The surface that this binder covers is a patch of loops and strands on a GNAT family N-acetyltransferase, where aromatic side chains lie among acidic and basic ones. The binder is a nanobody, and residues are numbered sequentially along each chain. Every structure and binding outcome here is predicted, and none is measured.

Target sequence: MSERWVIHLPAAADDLRSAQRLARVVAHWAHVLPQLDPGGTTVSAEDDQNVRHWVFCDRLLPGGQRCLLWPDHDGDCARRPRRR

Starting nanobody: QVQLVESGGGLVQPGGSLRLSCAASGFTFDDYAMGWFRQDPGKEREFVAALRWSGSITAYADSVKGRFTISRDNAKNTLYLQMNNPKPEDTAVYYCARYSRSATSFSAGDVDYWGQGTQVTVSS

Here is the predicted structure of the unmutated complex.
């Protein structure tokens, strides 16, 4: 049995969307560590940490992988945006 | 025809327990983040707890951490709030909430449907 913990990583960005983009980059590298749960990554303003903004959809895909699109994406879940 | 129907409210003594239920219908329950809010008369609704469809994100208000547990049973389309060790300040009307598909946080502004509410009264 494992306890759940949250690692807080202070960062600077110009706005919320930029902070979310940064968090997605950090979470990409976190996939190499099996103890981490990158799909659950959030960002908060330093003075409003009770509001945690999601950065991934994280719905389960066929085959057991997780959706890595933005939480509010249009269309079907996927690991990455389709090119068209 | 989205419906959220709360039940299980009532009178409880401090240190006891109570479980609230929210029966959901009219939408694909598994696709939505869900939450509980509460409201005292004359005040704004206050966030209590919420969870996404995945197990990666669950949130609690600081005032209820360690005492309340949110859970969901997708087979029954039901959201739960287990209220352990309630205090008089937990007295409120409790509302089930569904977050919009476009939600990116558990903010009240991302709620698109509210239940009717169920009263919880914690007496001494």
């Amino acid at each position: 049995m494992s306890e759940r913990w949250v690692i807080h990583l202070p960062a600077a960005a110009d706005d919320l969307r930029s902070a979310q983009r940064l968090a997605r980059v950090v979470a990409h590298w976190a996939h190499v560590l099996p103890q981490l749960d990158p799909g659950g990554t959030t960002v908060s303003a330093e003075d409003d940490q009770n509001v945690r903004h999601w950065v991934f959809c994280d719905r389960l895909l066929p085959g057991g992988q997780r959706c890595l699109l933005w939480p509010d994406h249009d269309g079907d879940c996927a690991r990455r945006p389709r090119r068209r | 025809q989205v419906q959220l129907v709360e039940s299980g409210g009532g009178l409880v003594q401090p240190g006891g327990s109570l479980r609230l239920s929210c029966a959901a219908s009219g939408f694909t329950f598994d696709d939505y983040a869900m939450g509980w809010f509460r409201q005292d008369p004359g005040k704004e609704r206050e966030f209590v707890a919420a969870l996404r469809w995945s197990g990666s994100i669950t949130a609690y208000a600081d005032s209820v951490k360690g005492r309340f547990t949110i859970s969901r049973d997708n087979a029954k389309n039901t959201l739960y709030l287990q209220m352990n060790n309630p205090k008089p300040e937990d007295t409120a009307v409790y509302y089930c909430a569904r977050y919009s598909r476009s939600a990116t946080s558990f903010s009240a502004g991302d709620v698109d449907y509210w239940g009717q509410g169920t009263q919880v009264t914690v007496s001494s």

At the start, the binder's CDR2 and CDR3 loops gather around the target's W54, while CDR1 reaches the target's R59. Each mutant is built from the best design so far, called the parent, and compared with it. All substitutions are in the binder.

What happens with S54->K in CDR2 and A103->Y in CDR3? The mutant comes out far behind in the prediction. In the parent, binder S54 only grazes the target's D58 and R66, and binder A103 rests against the target's W54. The mutant cannot be placed reliably, so any explanation must rest on the parent's contacts. Lysine might pair with the aspartate but would also approach the arginine, and tyrosine may be too large for the alanine's space. Neither is kept.

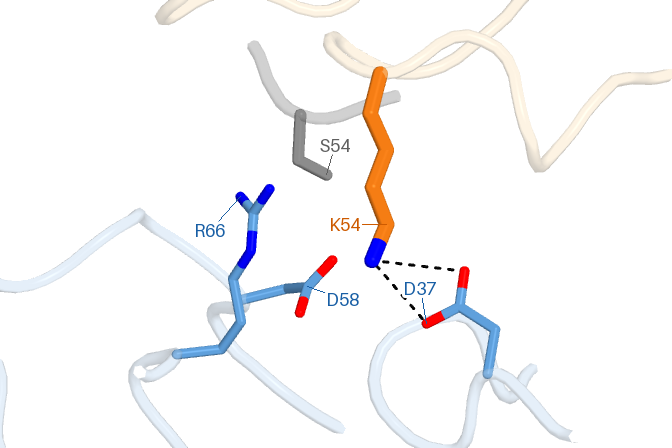
S54->K near target D37, D58 and R66, with the old side chain gray, the new one orange and the target's residues blue. Only one of the repeated predictions is pictured each time, with dashes for its possible hydrogen bonds; the text follows the consensus of the predictions, so the two can differ.

How does the parent respond to R52->G and S56->Y in CDR2, with A108->R in CDR3? The set is predicted to impair binding severely. Binder R52 hydrogen-bonds to the backbone of target G39, F56 and C57, lies against target W54 and forms a salt bridge with target D58. Glycine can supply none of these side-chain contacts. Binder S56 also hydrogen-bonds to target D58, whereas binder A108 has no lasting contact. Losing the arginine is a plausible cause, though the mutant has no dependable pose to check.

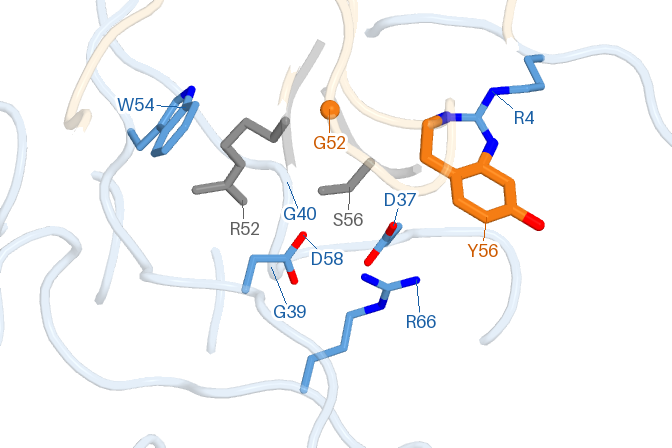
S56->Y and R52->G with target R4, D37, G39, G40, W54, D58 and R66.

What about R52->K together with A59->G, both in CDR2? This mutant ranks worse, and its position on the target is uncertain. Lysine keeps the positive charge, but lacks the flat guanidinium group with which arginine can donate hydrogen bonds in several directions while lying against a ring. Charge alone may therefore be insufficient. Binder A59 only brushes the target's R52, but a glycine there could loosen the backbone and contribute too.

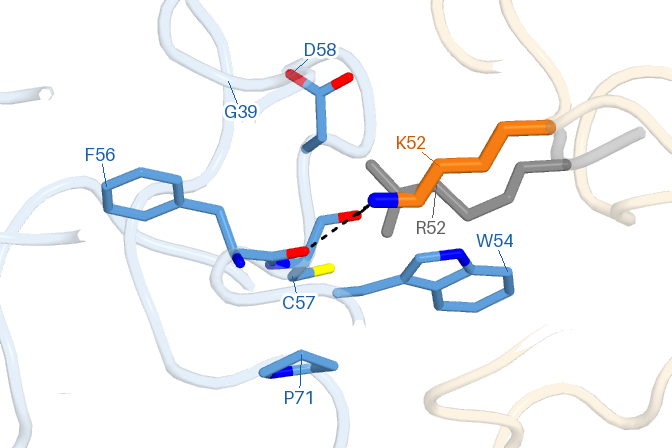
R52->K with target G39, W54, F56, C57, D58 and P71.

Where do S102->I and F106->G leave CDR3? The mutant falls behind in the prediction, with no settled binding mode. Binder S102 has only marginal contact with target D72, while binder F106 presses against target W54. Removing the phenyl ring probably uncovers part of that tryptophan, although the isoleucine's effect cannot be separated out. The starting design remains the parent.

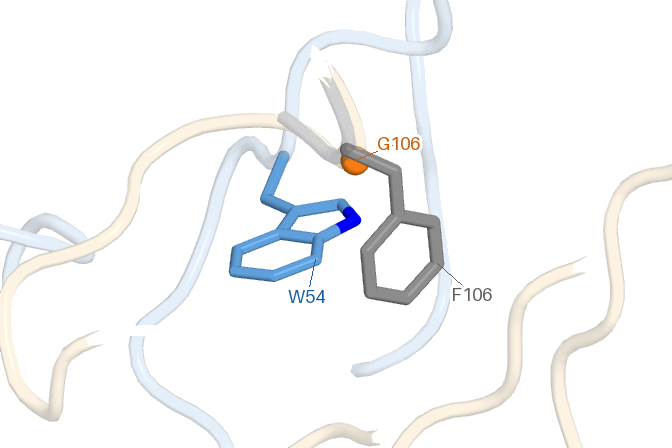
F106->G beside target W54.

What comes of I57->P in CDR2 and S105->F in CDR3? The pair is predicted to improve binding. Binder I57 touches target G40, T42 and W54, and proline retains the last two. Serine at binder position 105 meets only target H53, whereas phenylalanine also reaches target V51. Meanwhile, binder S56 trades its hydrogen bond with target D58 for bonds to target R4 and D37. A stiffer CDR2, wider nonpolar coverage or both could explain the gain. Both substitutions are carried forward.

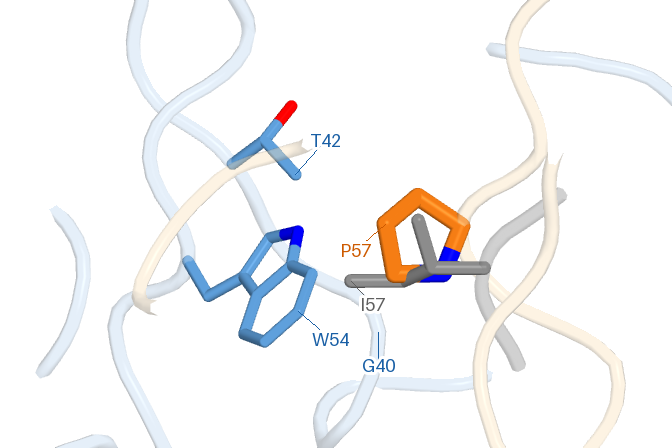
I57->P with target G40, T42 and W54.

How does this new parent fare with R52->L in CDR2 and F105->E in CDR3? The mutant ranks far worse and has no reliable placement. Leucine could offer target W54 a nonpolar surface, but cannot reproduce the arginine's hydrogen bonds to the target backbone or its salt bridge with target D58. Glutamate puts a charge where phenylalanine covers target V51 and H53, and a charge is costly to bury beside valine. Either change could be responsible.

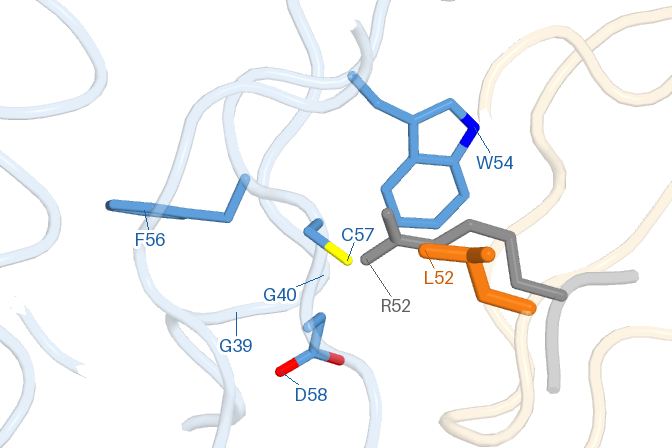
R52->L with target G39, G40, W54, F56, C57 and D58.

What is the effect of W53->L and S54->H in CDR2, combined with F105->M in CDR3? This mutant comes out ahead in the prediction. Binder W53 lies against target W54, C57 and R59 and hydrogen-bonds to the backbone of target C57 and D58. Leucine keeps only the contact with target R59. Next door, however, histidine replaces a scarcely engaged serine, hydrogen-bonds to the backbone of target D58 and leans on target L60 and R66. Its ring, both flat and polar, seems suited to this strand surface. Methionine preserves the contacts with target V51 and H53.

Elsewhere, binder P57 gains target G40 and loses target T42. Binder R52 gives up its bond to target G39 and its salt bridge with target D58, so those two appear dispensable. All three substitutions enter the parent, and none can be credited alone.

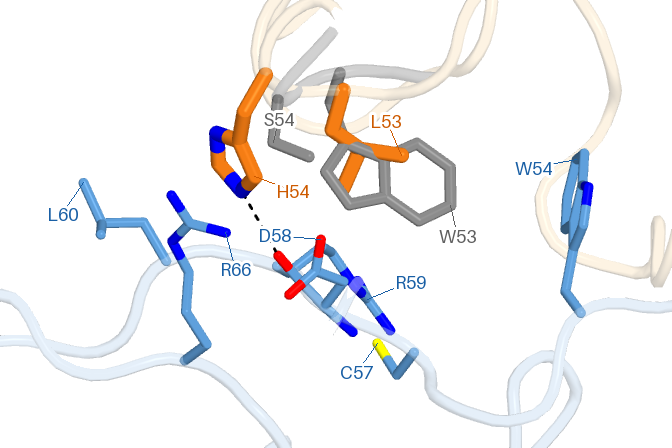
W53->L and S54->H with target W54, C57, D58, R59, L60 and R66.

What follows from P57->S and T58->G, neighbours in CDR2? They are predicted to impair binding greatly, and the complex becomes uncertain. In the parent, binder P57 sits against target G40, and the backbone of binder T58 hydrogen-bonds to the target's R52. Glycine could still make a backbone bond in principle, but both substitutions add flexibility, which may make this segment harder to hold in place.

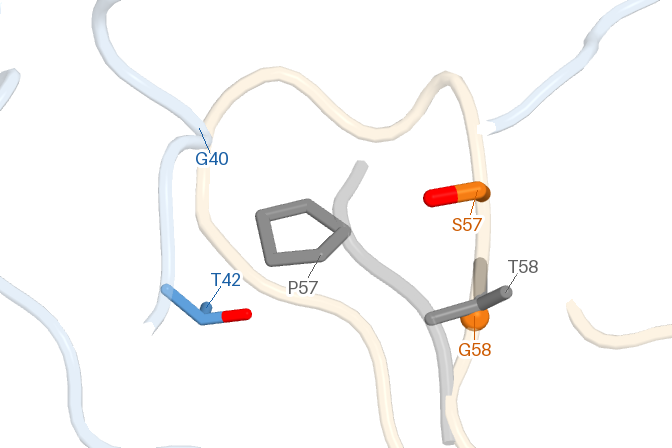
P57->S and T58->G near target G40 and T42, with the mutant laid onto the parent's pose.

How do R52->M and S56->I in CDR2 compare with the parent? The prediction puts them well behind, without a trustworthy pose. Methionine approaches arginine in length, but cannot donate hydrogen bonds to the backbone of target F56 and C57. Isoleucine lacks the hydroxyl that binder S56 can offer to target R4 and D37. Polar target groups may thus be left without partners at both places.

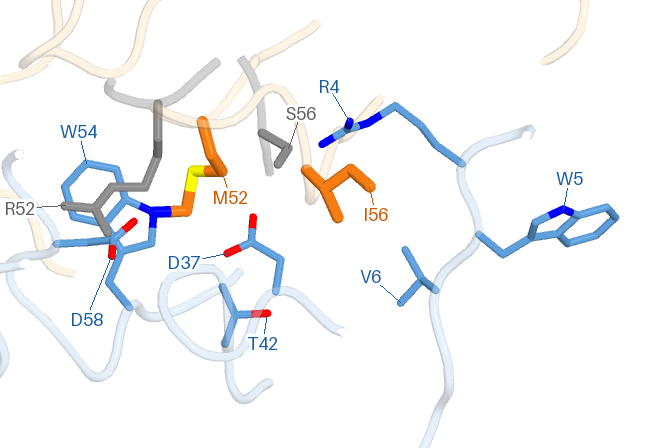
R52->M and S56->I with target R4, W5, V6, D37, T42, W54 and D58.

What does CDR3 make of M105->Y and F106->W? The mutant ranks much worse, and no convincing complex emerges. Binder M105 covers target V51 and H53, and binder F106 meets target W54. Phenylalanine has already been accommodated at binder position 105, so an aromatic ring is not in itself an obvious problem there. Tyrosine's extra hydroxyl or tryptophan's greater bulk may spoil the fit.

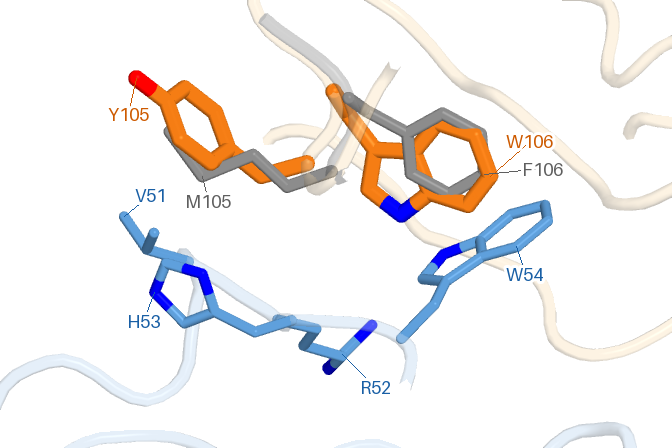
M105->Y and F106->W with target V51, R52, H53 and W54.

What results from S56->P in CDR2 with F106->L in CDR3? A large loss of binding is predicted, and the binder's placement is unresolved. Proline has neither a hydroxyl nor a backbone NH, so it is unlikely to maintain the serine's bonds to target R4 and D37, and it may bend the loop. Leucine remains hydrophobic but presents no flat face to target W54. Their separate costs are unknown.

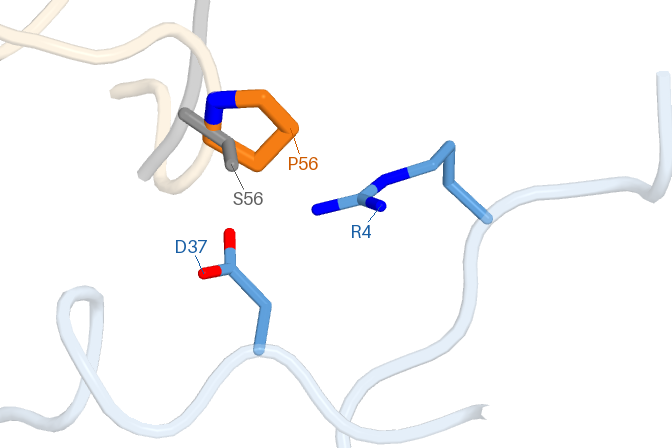
S56->P near target R4 and D37, with the mutant superimposed on the parent's pose.

And the consecutive CDR2 substitutions R52->S, L53->N and H54->D? They come out far behind in the prediction, with no credible pose. Serine is probably too short to reach the backbone of target F56 and C57. Asparagine offers target R59 less nonpolar surface than leucine does. Aspartate might attract target R66, but it removes the ring that touches target L60 and brings a negative charge close to target D58.

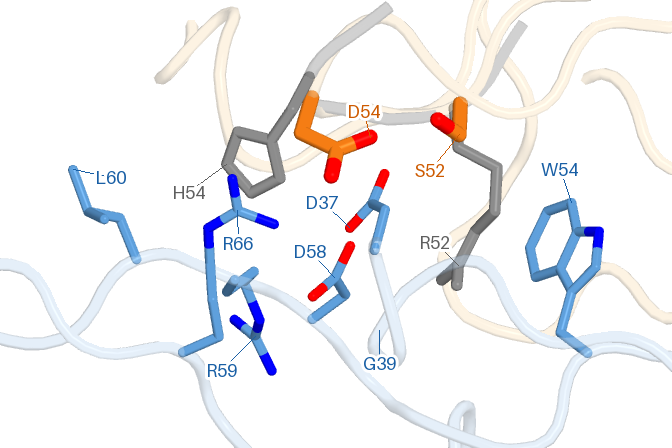
R52->S and H54->D with target D37, G39, W54, D58, R59, L60 and R66, the mutant laid onto the parent's pose.

How does A59->T in CDR2 perform alongside R101->N and F106->V in CDR3? This mutant ranks far worse and cannot be positioned with confidence. Binder R101 lies against target R59 despite their like charges, so asparagine could ease repulsion while sacrificing contact. Valine takes the aromatic ring away from target W54, and any benefit from removing the charge could be masked by that loss. The slight contact between binder A59 and target R52 says little about the threonine.

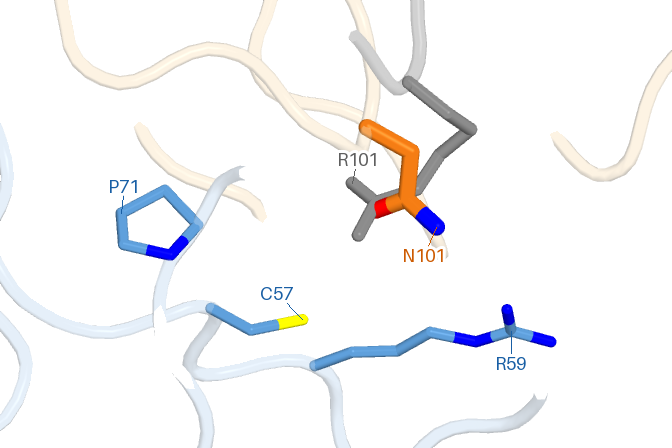
R101->N with target C57, R59 and P71.

What do T58->Q in CDR2 and S102->V in CDR3 bring? The mutant ranks better. Glutamine keeps the hydrogen bond to target R52, which uses the binder's backbone, so the contacts reveal no advantage for its side chain. Valine rests against target D72 where serine only skims it, suggesting a closer fit. Binder P57 also regains target T42, while binder S56 loses its bond to target D37. The gain belongs to the pair, and both are carried forward.

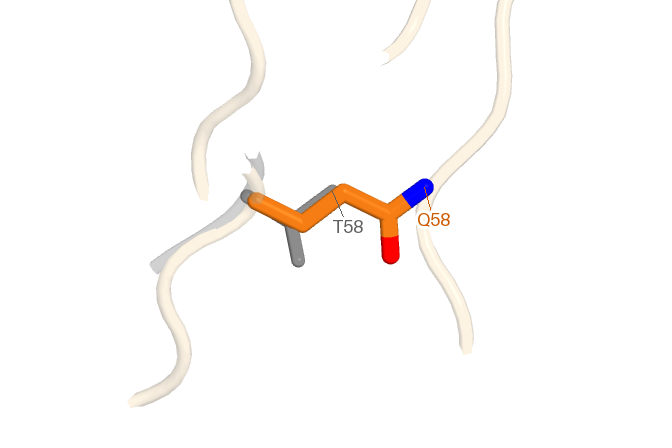
T58->Q, with no target residue close enough to be drawn.

What about D31->L and Y32->R in CDR1, with R101->G in CDR3? These are predicted to impair binding sharply, leaving the pose in doubt. All three positions border target R59. Binder D31 touches it and hydrogen-bonds to it through the binder's backbone, binder Y32 grazes it, and binder R101 lies against it while now also hydrogen-bonding to target H73. Glycine forfeits those side-chain contacts, and the CDR1 changes remove a negative charge and add a positive one beside the target's arginine. Any of these could hurt.

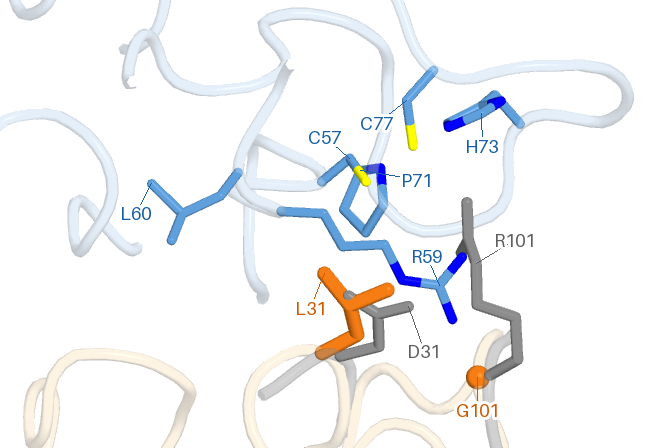
R101->G and D31->L with target C57, R59, L60, P71, H73 and C77, the mutant overlaid on the parent's pose.

How does a mutant with Y32->E in CDR1, R52->L in CDR2 and M105->Y in CDR3 do? It trails far behind in the prediction and finds no dependable placement. Glutamate could complement target R59, which the tyrosine hardly reaches. But leucine again removes the hydrogen bonds to target F56 and C57, and tyrosine alters the fit against target H53. Both of those substitutions appear in earlier poorly ranked mutants, so little can be concluded about the glutamate.

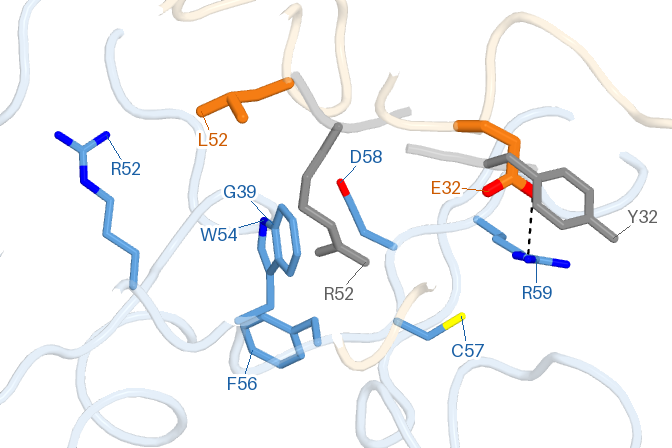
R52->L and Y32->E with target G39, R52, W54, F56, C57, D58 and R59.

What happens with T104->Y and M105->F in CDR3? The mutant ranks much worse, with an uncertain pose. Binder T104 makes a backbone-to-backbone hydrogen bond with target W54 and touches target D72, while binder M105 meets target H53. Since an earlier parent carries phenylalanine at position 105, suspicion falls more on the tyrosine, whose bulk could pry the backbones apart. The background has changed since then, however, so this remains an inference.

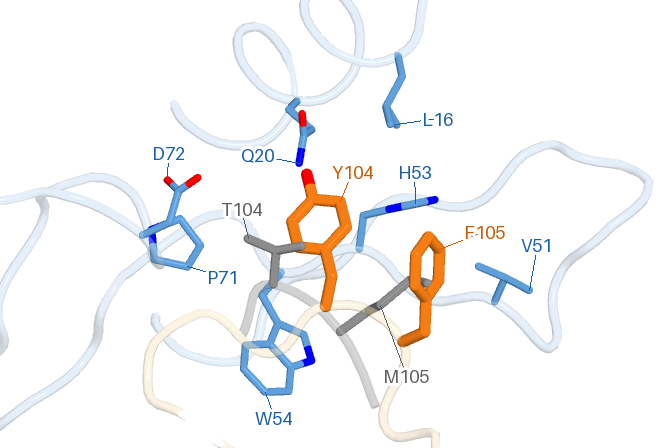
T104->Y and M105->F with target L16, Q20, V51, H53, W54, P71 and D72, the mutant laid onto the parent's pose.

The best design overall carries W53->L, S54->H, I57->P, T58->Q, S102->V and S105->M, the last reached by way of phenylalanine. It ranks far better than the start, and its interface is predicted with confidence.

Its sequence: QVQLVESGGGLVQPGGSLRLSCAASGFTFDDYAMGWFRQDPGKEREFVAALRLHGSPQAYADSVKGRFTISRDNAKNTLYLQMNNPKPEDTAVYYCARYSRVATMFSAGDVDYWGQGTQVTVSS

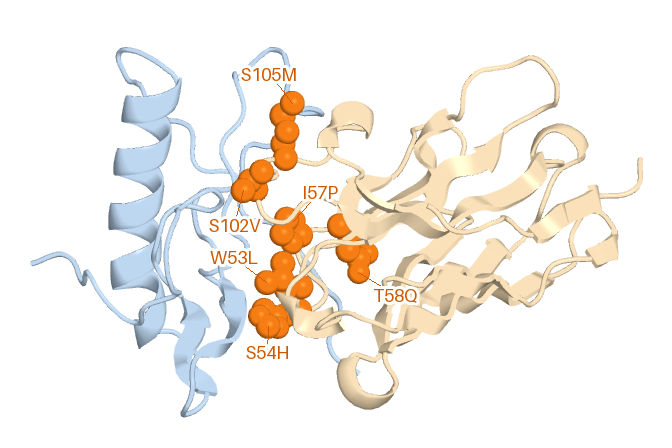
The whole final complex, with the target pale blue, the binder pale orange and side chains that differ from the start as orange spheres.

What, then, does this target want from a binder? The predictions favor enclosing target W54 with small alanines at binder positions 33 and 103, phenylalanine at 106 and arginine at 52, whose side chain also hydrogen-bonds to the backbone of target F56 and C57. Every mutant that replaces binder R52 or F106 ranks lower, although each also carries other changes. Compact T104 and Q58 in the binder supply backbone hydrogen bonds to target W54 and R52, respectively.

Around that centre, the favored binder has histidine at 54 for target D58, L60 and R66, a small polar serine at 56 for target R4, and proline at 57 for target G40 and T42. Valine at 102 meets target D72, and nonpolar methionine at 105 meets target H53. Binder D31, L53 and R101 surround target R59. The predictions argue against combinations that strip away the arginine's hydrogen bonds, shrink or enlarge binder F106, put tyrosine at binder positions 103 to 105, or loosen CDR2 with glycine.